# Mutational analysis of a nanobody designed against CheZ

Target, the bacterial chemotaxis protein CheZ: MDELLVEFKSESKDLISELMTILEDLEDDPGKVKDLENYGQIVDRIMGGAKSLAMAVDDSETLNRIGTYAELCKAVGYKGSQIEGNEEFANIVIALLLDATEMLEQMVVTLGTDQQKDIKQHLNQTFLDRLTWVSDQFAEGTRASVAIQGKGEKVPEAQKQVQIDDLLAQLGLT

Starting binder, a nanobody (VHH): QVQLQESGGGLVQAGGSLRLSCAASGSIFSYNAMGWYRQAPGKQREFVAISDNAYSFDAGSVKGRFTISRDNAKNTVYLQMNSLEPEDTAVYYCNVEVNFQDYWGQGTQVTVSA

Structure prediction before any mutation:
Amino acid sequence: MDELLVEFKSESKDLISELMTILEDLEDDPGKVKDLENYGQIVDRIMGGAKSLAMAVDDSETLNRIGTYAELCKAVGYKGSQIEGNEEFANIVIALLLDATEMLEQMVVTLGTDQQKDIKQHLNQTFLDRLTWVSDQFAEGTRASVAIQGKGEKVPEAQKQVQIDDLLAQLGLT
Amino acid sequence: QVQLQESGGGLVQAGGSLRLSCAASGSIFSYNAMGWYRQAPGKQREFVAISDNAYSFDAGSVKGRFTISRDNAKNTVYLQMNSLEPEDTAVYYCNVEVNFQDYWGQGTQVTVSA
Repeated sequence: MDELLVEFKSESKDLISELMTILEDLEDDPGKVKDLENYGQIVDRIMGGAKSLAMAVDDSETLNRIGTYAELCKAVGYKGSQIEGNEEFANIVIALLLDATEMLEQMVVTLGTDQQKDIKQHLNQTFLDRLTWVSDQFAEGTRASVAIQGKGEKVPEAQKQVQIDDLLAQLGLT
Repeated sequence: QVQLQESGGGLVQAGGSLRLSCAASGSIFSYNAMGWYRQAPGKQREFVAISDNAYSFDAGSVKGRFTISRDNAKNTVYLQMNSLEPEDTAVYYCNVEVNFQDYWGQGTQVTVSA
């Protein structure tokens, strides 16, 4: 347990450093918001690591919640990578993910220490309201895009909106 | 420690306007997002608007009728509320996020009569 946990924390800290670099570059140039696909790919490795380790330990609840939270960050990143021609909205999503990633770092750093908290104790009301607002804007953007293109088959965006709502419920954040 | 002083509430007729104010210490104001929430009787507290130096936005429920702004010289955030409706009747709370924790003012009552 200690050895596997140490490896997970070390690898996740390195991955989080990469995530922060991506987000900081995007702060300087929000026109590159498509790079949030790279954010999503990297955070997916943290999600996989957390869920894999959770299968190997007796006290797995916090690890599973970290995995679900990382999956939420991935979903927001993917939706954010699809923003077109709206730098103001991109800035809001980038700022949200910066805070989300710092919160993920705290969850990882404190894991297995006397400072470990339930995941909900890391997430304040203001962050949750920003996340909900961003999620609502993604849903509105999907409808606007479909209206411009007519009655195309753009169902995947609606399915991704349900995924974010499901992940919030799984974390007990609704 | 974190101290938020709200003002500007009151009774107003539908269609009217009010401006709420919230003052904070300079260090709190300069480094942290500040915003407004409201709580109607029997309802949960709901988000209204938030402002940071990098961004601001508001809840869809106020549909651009409310505008949040900052006055850096006075360390104060404002909520300009226009085209008020009876459904806007609530206690309005100033909020600041410090180190990912939320702090709240005492609240100011806004009552919109038909």

The site is a largely helical surface of CheZ. In the starting model, the binder's CDR2 covers target I92, A95, R130 and W133, while framework residues Y37 and F47 meet target D129. CDR3 reaches target D99, E102 and M103, along with loop residue N124 and the adjoining helical residues Q125 and T126. Residues are numbered sequentially along each chain, not by an antibody scheme.

All structures and binding effects described here are inferred by computation, not observed in experiments. Each step mutates the reference, meaning the best design so far, and is compared with it.

## 1. Y55F

Binder Y55, in CDR2, rests against target I92 and A95, and the mutation removes its hydroxyl. Predicted affinity decreases sharply, and the variant cannot be placed reliably on the target. Phenylalanine should suit these nonpolar neighbors, so the contacts do not explain the loss. The starting design remains the reference.

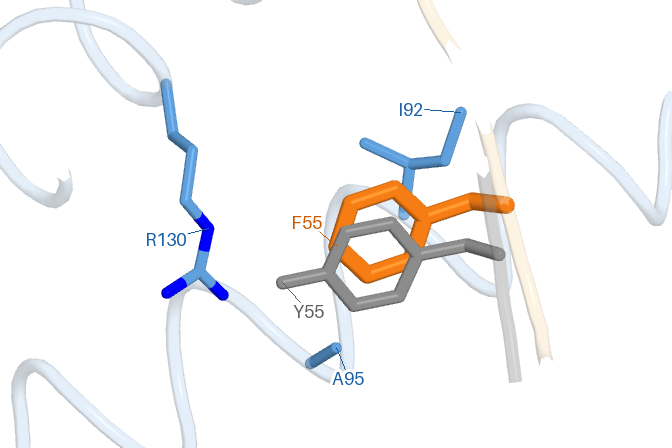
Y55F near target I92, A95 and R130, with the old side chain in gray, the new one in orange and target residues in blue. These views use one predicted model apiece and draw its polar contacts as dashes; the text counts only contacts that most of the models share.

## 2. D58N

Binder D58, also in CDR2, makes a backbone hydrogen bond with target W133. Exchanging its carboxylate for an amide is computed to be highly unfavorable, so the mutation is dropped. No dependable binding mode emerges, a result that the loss of a charge alone does not clearly explain.

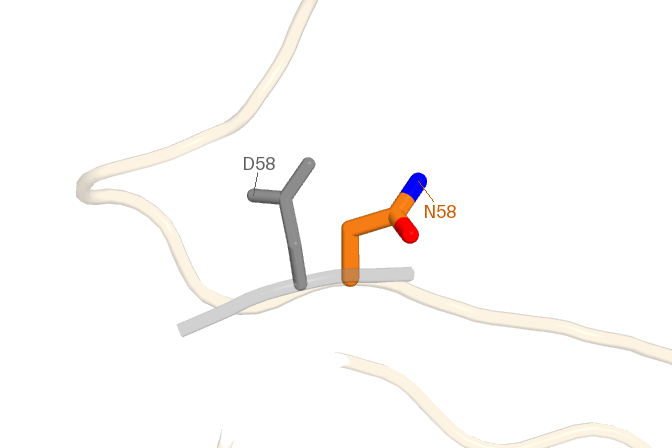
D58N, with no target residue close enough to be drawn.

## 3. I50E

Binder I50, in CDR2, lies against target R130. A glutamate here is expected to reduce affinity greatly, and the reference is unchanged. The model finds no convincing complex. Although glutamate could pair with arginine, the cost of removing water from a polar group at this position may outweigh that attraction.

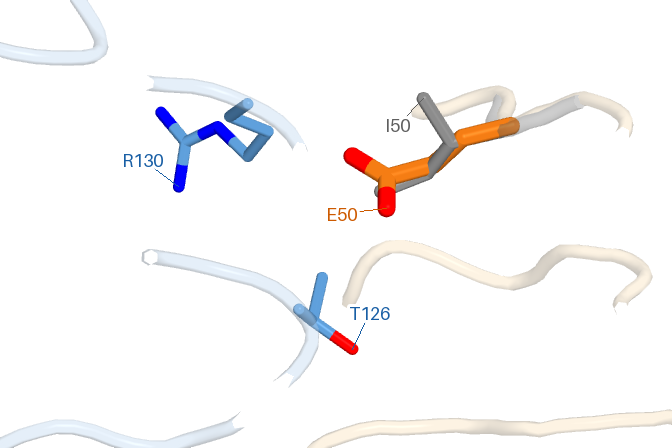
I50E laid onto the earlier design's pose, with target T126 and R130.

## 4. D102A

Binder D102, in CDR3, contacts target N124 and Q125 and hydrogen-bonds to N124, T126 and the backbone of Q125 and T126. With alanine, predicted binding is much weaker, and the variant is discarded. Its placement is uncertain, probably because a methyl group can accept none of these bonds.

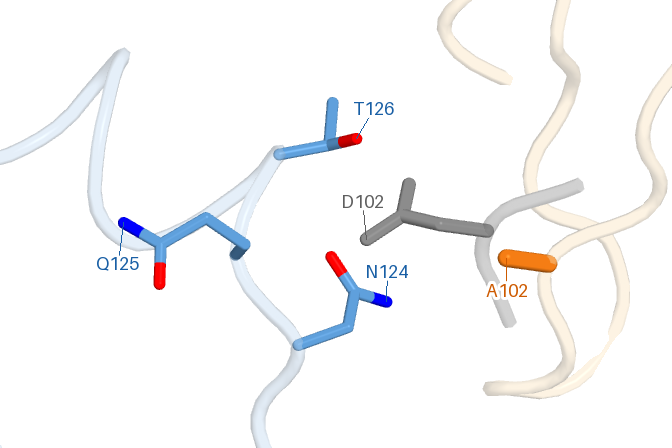
D102A beside target N124, Q125 and T126.

## 5. D52H/F57Y

In CDR2, binder D52 has no persistent contact, while F57 sits against target I92, R130 and W133. Predicted affinity increases, and the double mutant becomes the reference.

H52 now meets target R130, and Y57 keeps the partners of F57. Binder F47 gains contact with target W133, and binder Y55 trades contact with target A95 for a hydrogen bond to N91. Binder E97 moves away from the like charge of target D99 and loses its packing with N124. Fuller coverage of R130 and W133 may account for the gain, but neither mutation can be credited alone.

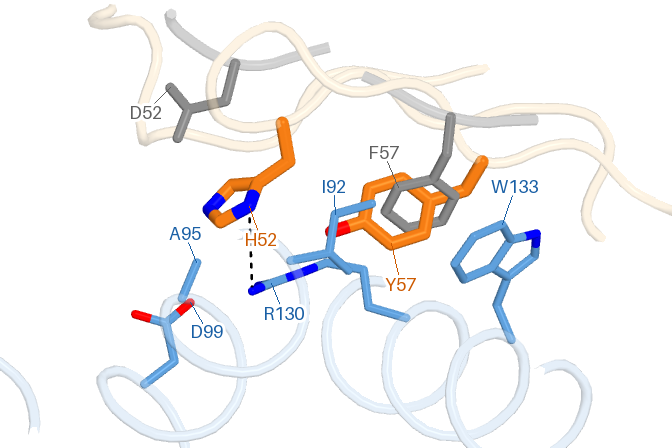
D52H and F57Y with target I92, A95, D99, R130 and W133.

## 6. Y55F

The hydroxyl is removed again, now from a binder Y55 that contacts target E88, N91 and I92 and hydrogen-bonds to N91. Predicted affinity is essentially unchanged, and the tyrosine stays.

F55 retains contact with target N91 and I92 but loses E88 and the hydrogen bond. The ring appears sufficient here. Comparison with step 1 shows that a mutation's computed effect can depend on the surrounding sequence.

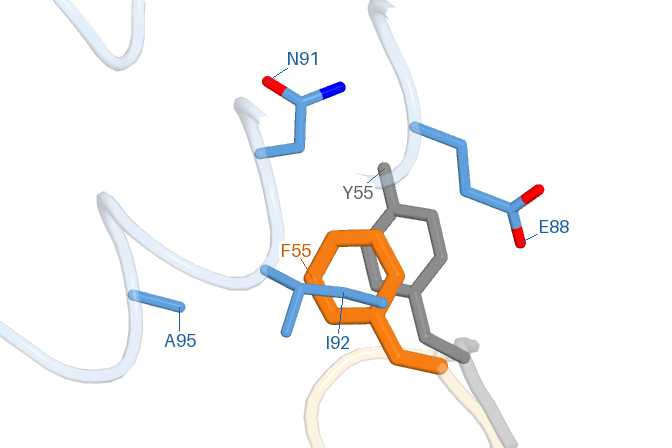
Y55F with target E88, N91, I92 and A95.

## 7. D102S

Serine replaces binder D102, which is hydrogen-bonded to the target N124–T126 segment. The mutation is computed to be strongly unfavorable and is not kept.

S102 only grazes target N124 and Q125, and binder F100 loses target D99. A new hydrogen bond from binder E97 to target N124 does not compensate. A short hydroxyl side chain probably cannot serve several donors as a carboxylate does.

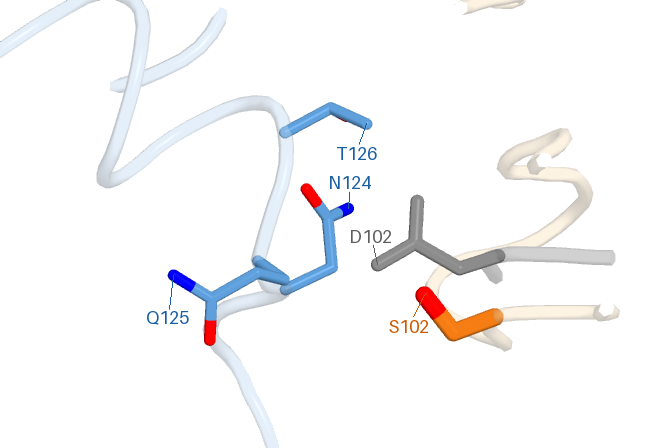
D102S beside target N124, Q125 and T126.

## 8. H52R

Binder H52 lies against target R130. Arginine in its place is expected to reduce affinity severely, so histidine is retained. The variant has no well-defined position on the target. A long, positively charged side chain plausibly crowds and repels R130.

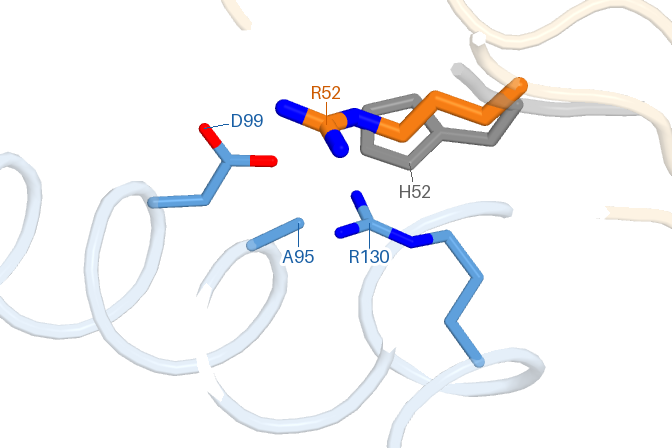
H52R laid onto the earlier design's pose, with target A95, D99 and R130.

## 9. Y55P/S56Y

Binder Y55 contacts target E88, N91 and I92, while its CDR2 neighbor S56 only brushes W133. Predicted binding is weaker for the pair, and the reference stands.

P55 keeps only a marginal contact with target E88. Y56 takes over target I92, R130 and W133 from binder Y57, which instead makes a backbone hydrogen bond with W133. The loop seems to shift so that one ring replaces another while the Y55 patch is largely vacated. Either mutation could be responsible.

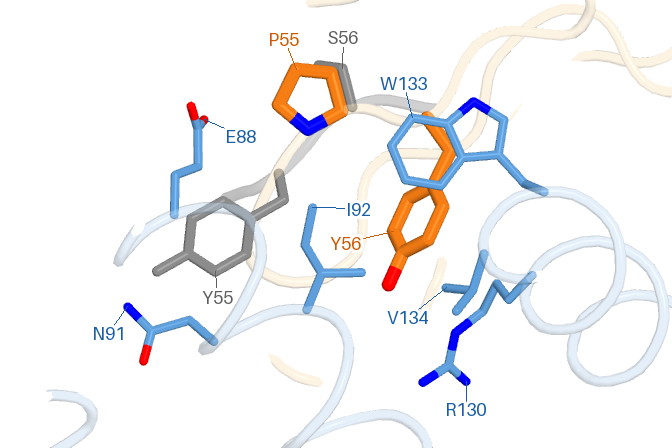
Y55P and S56Y with target E88, N91, I92, R130, W133 and V134.

## 10. D102T

Threonine is placed at binder position 102, where aspartate bonds to target N124, Q125 and T126. Predicted affinity decreases, and aspartate is kept.

T102 makes only faint contact with target N124 and Q125, and binder F100 loses target D99 and E102. Binder H52 and E97 gain hydrogen bonds to target D99 and N124, respectively, but these apparently do not replace the carboxylate's network.

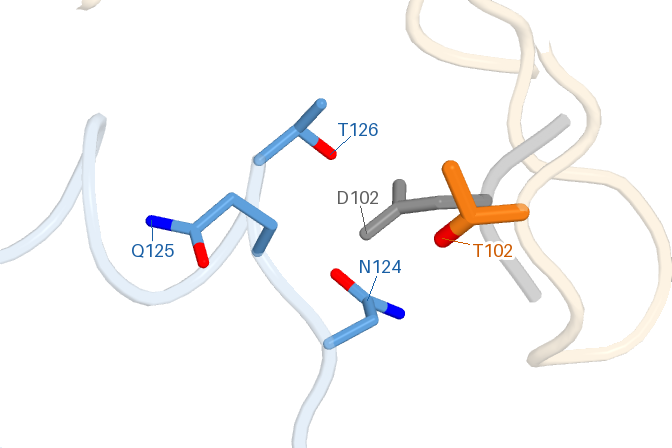
D102T beside target N124, Q125 and T126.

## 11. F100I/D102N

In CDR3, binder F100 covers target D99, E102 and M103, and binder D102 bonds to the target N124–T126 segment. The combination is computed to be very unfavorable and is set aside.

I100 leaves its patch and lightly touches target H122 and N124. N102 contacts target N124 without the former hydrogen bonds. Loss of the broad ring and loss of the carboxylate could both contribute, and this variant does not separate them.

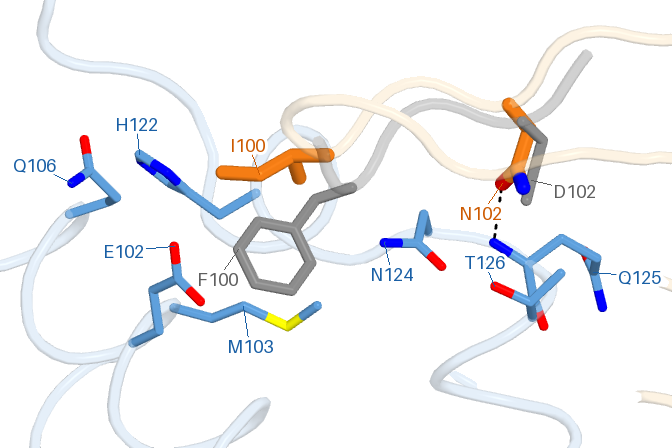
F100I and D102N with target E102, M103, Q106, H122, N124, Q125 and T126.

## 12. Y55H/D102S

These mutations alter binder Y55, beside target E88, N91 and I92, and binder D102, at target N124–T126. Predicted binding is far weaker, leaving the reference as it is.

H55 still contacts target N91 and I92 but lacks the hydrogen bond, and S102 scarcely reaches N124 and Q125. D102S alone gives a large predicted loss in step 7, so it could explain this result without any penalty from histidine.

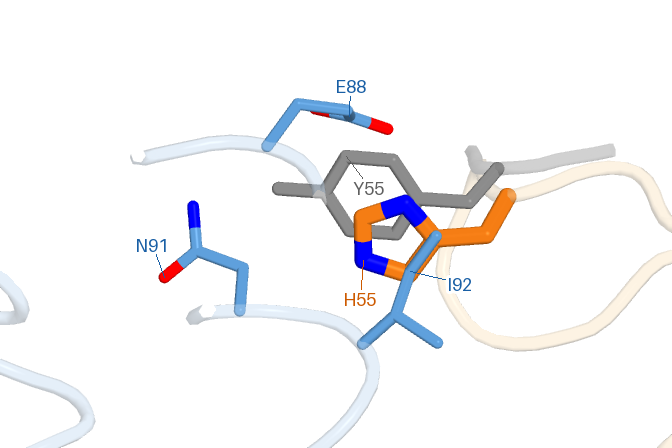
Y55H with target E88, N91 and I92.

## 13. D102V

Nonpolar valine replaces binder D102 and its hydrogen bonds to target N124–T126. This is expected to reduce affinity, and the mutation is not carried forward.

V102 contacts target N124 but cannot hydrogen-bond through its side chain, and binder F100 again loses target D99. Valine and threonine cost less than alanine and serine, perhaps because their branched side chains fill more space or better support the local backbone.

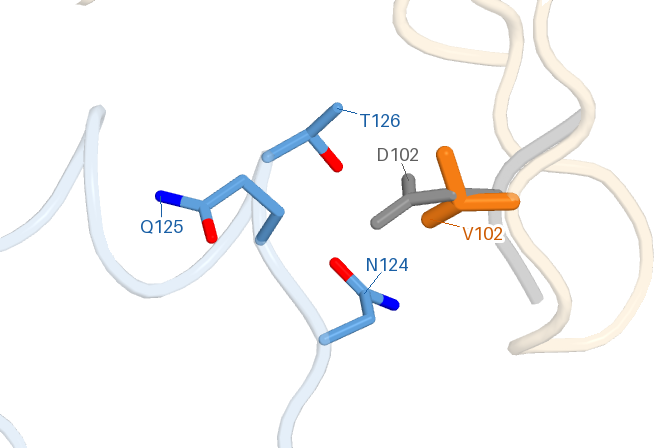
D102V beside target N124, Q125 and T126.

## 14. A54G

Binder A54, in CDR2, has no lasting contact with the target. Removing its methyl group is computed to be favorable, and this variant becomes the reference.

G54 makes no stable contact either. Binder E97 gains packing and a hydrogen bond with target N124, although it also returns near the like charge of D99. The contacts offer no direct explanation, but glycine may let CDR2 turn with less strain.

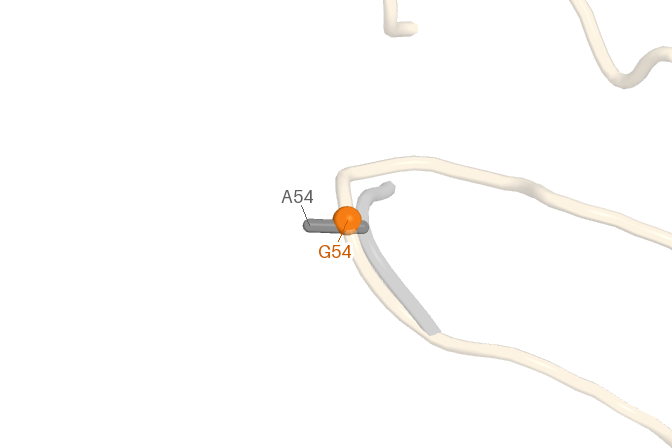
A54G, with no target residue close enough to be drawn.

## 15. D58Y

Tyrosine replaces binder D58, which has a backbone hydrogen bond with target W133. The computed effect is about neutral, and the reference keeps aspartate.

Y58 touches W133 only lightly, without that bond. Neither the bond nor the negative charge seems essential in this background, so the large predicted loss in step 2 remains unexplained.

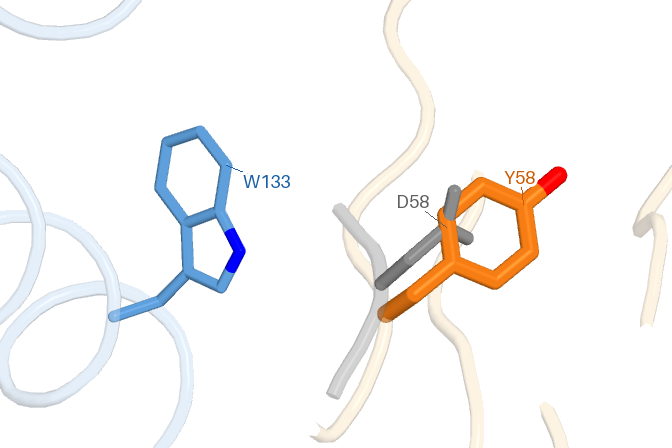
D58Y beside target W133.

## 16. I50Q/D102E

Binder I50 now makes only light contact with target T126, D129 and R130, while binder D102 bonds to target N124–T126. Predicted affinity falls steeply, and neither mutation is retained.

Q50 hydrogen-bonds to target R130 and the T126 backbone. Binder E102 keeps the bonds to the target Q125 and T126 backbone but loses the others. Despite gains elsewhere, binder Y37, F47 and N95 lose interactions with target Q125, W133 and T126, respectively. The polar glutamine, the longer acid or both may disturb the fit, showing that new hydrogen bonds need not improve a design.

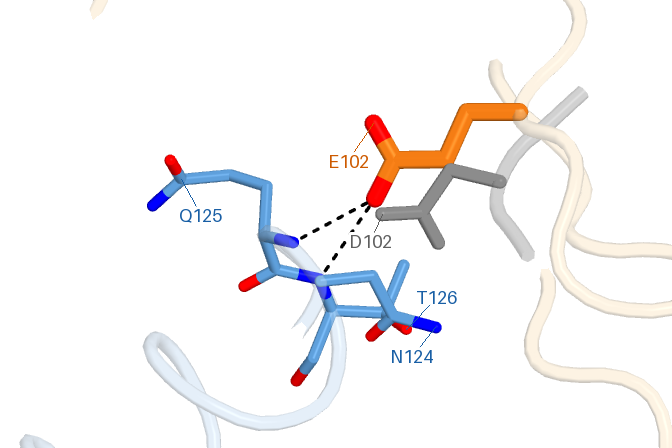
D102E beside target N124, Q125 and T126.

## 17. N53K

Binder N53, in CDR2, makes only a glancing contact with target A95. Lysine is expected to enhance affinity, and the variant becomes the reference.

K53 forms a salt bridge with target E27, and binder H52 gains a hydrogen bond to target R130. The long, positive side chain probably helps by reaching an acidic residue that asparagine leaves unused.

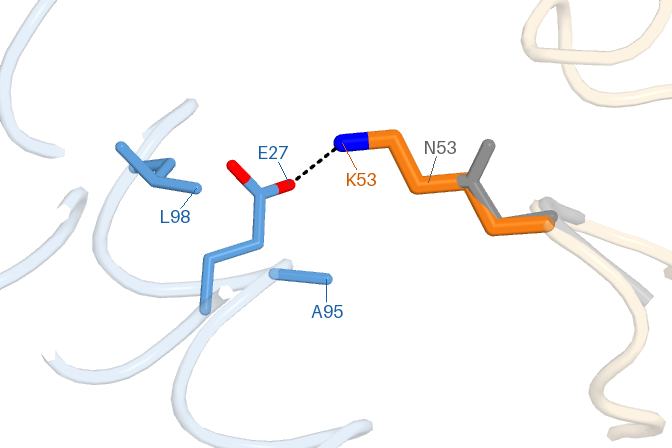
N53K with target E27, A95 and L98.

## The best design

The best design carries D52H/N53K/A54G/F57Y, all in CDR2. Its predicted binding is much stronger than that of the starting design, and its interface is modelled with confidence.

Final sequence: QVQLQESGGGLVQAGGSLRLSCAASGSIFSYNAMGWYRQAPGKQREFVAISHKGYSYDAGSVKGRFTISRDNAKNTVYLQMNSLEPEDTAVYYCNVEVNFQDYWGQGTQVTVSA

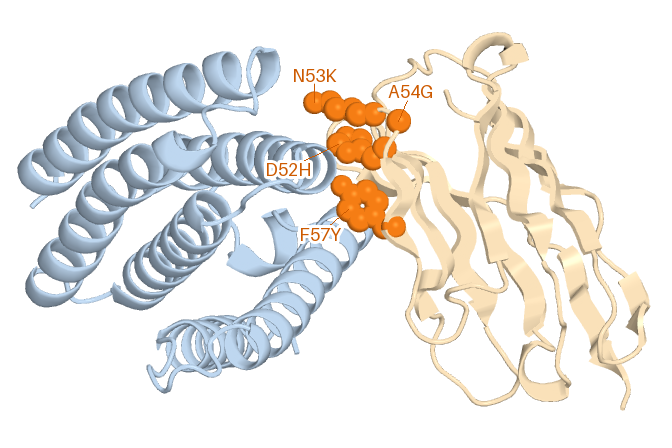
The final complex, with the target in pale blue, the binder in pale orange and side chains that differ from the start as orange spheres.

## What CheZ wants from a binder

The predictions most consistently favor aspartate at binder position 102, where a short carboxylate bonds to target N124–T126. Every variant that replaces it has lower predicted affinity. Around it, binder N95 and E97 hydrogen-bond to target T126 and N124, F100 covers target D99, E102 and M103, and framework Y37 and F47 engage target D129. These supporting roles rest on modelled contacts, since none is tested alone.

In CDR2, the predictions favor an aromatic ring at binder position 55 against target N91 and I92, with tyrosine the safer choice. They also favor the pairing of binder H52, at target R130, with Y57, across target I92, R130 and W133. Glycine is preferred at binder position 54, and lysine at 53 to reach target E27.

The computed results argue against arginine at binder position 52, beside target R130, and against glutamate in place of binder I50. They also disfavor the Y55P/S56Y pair and, at least in the starting background, asparagine at binder position 58.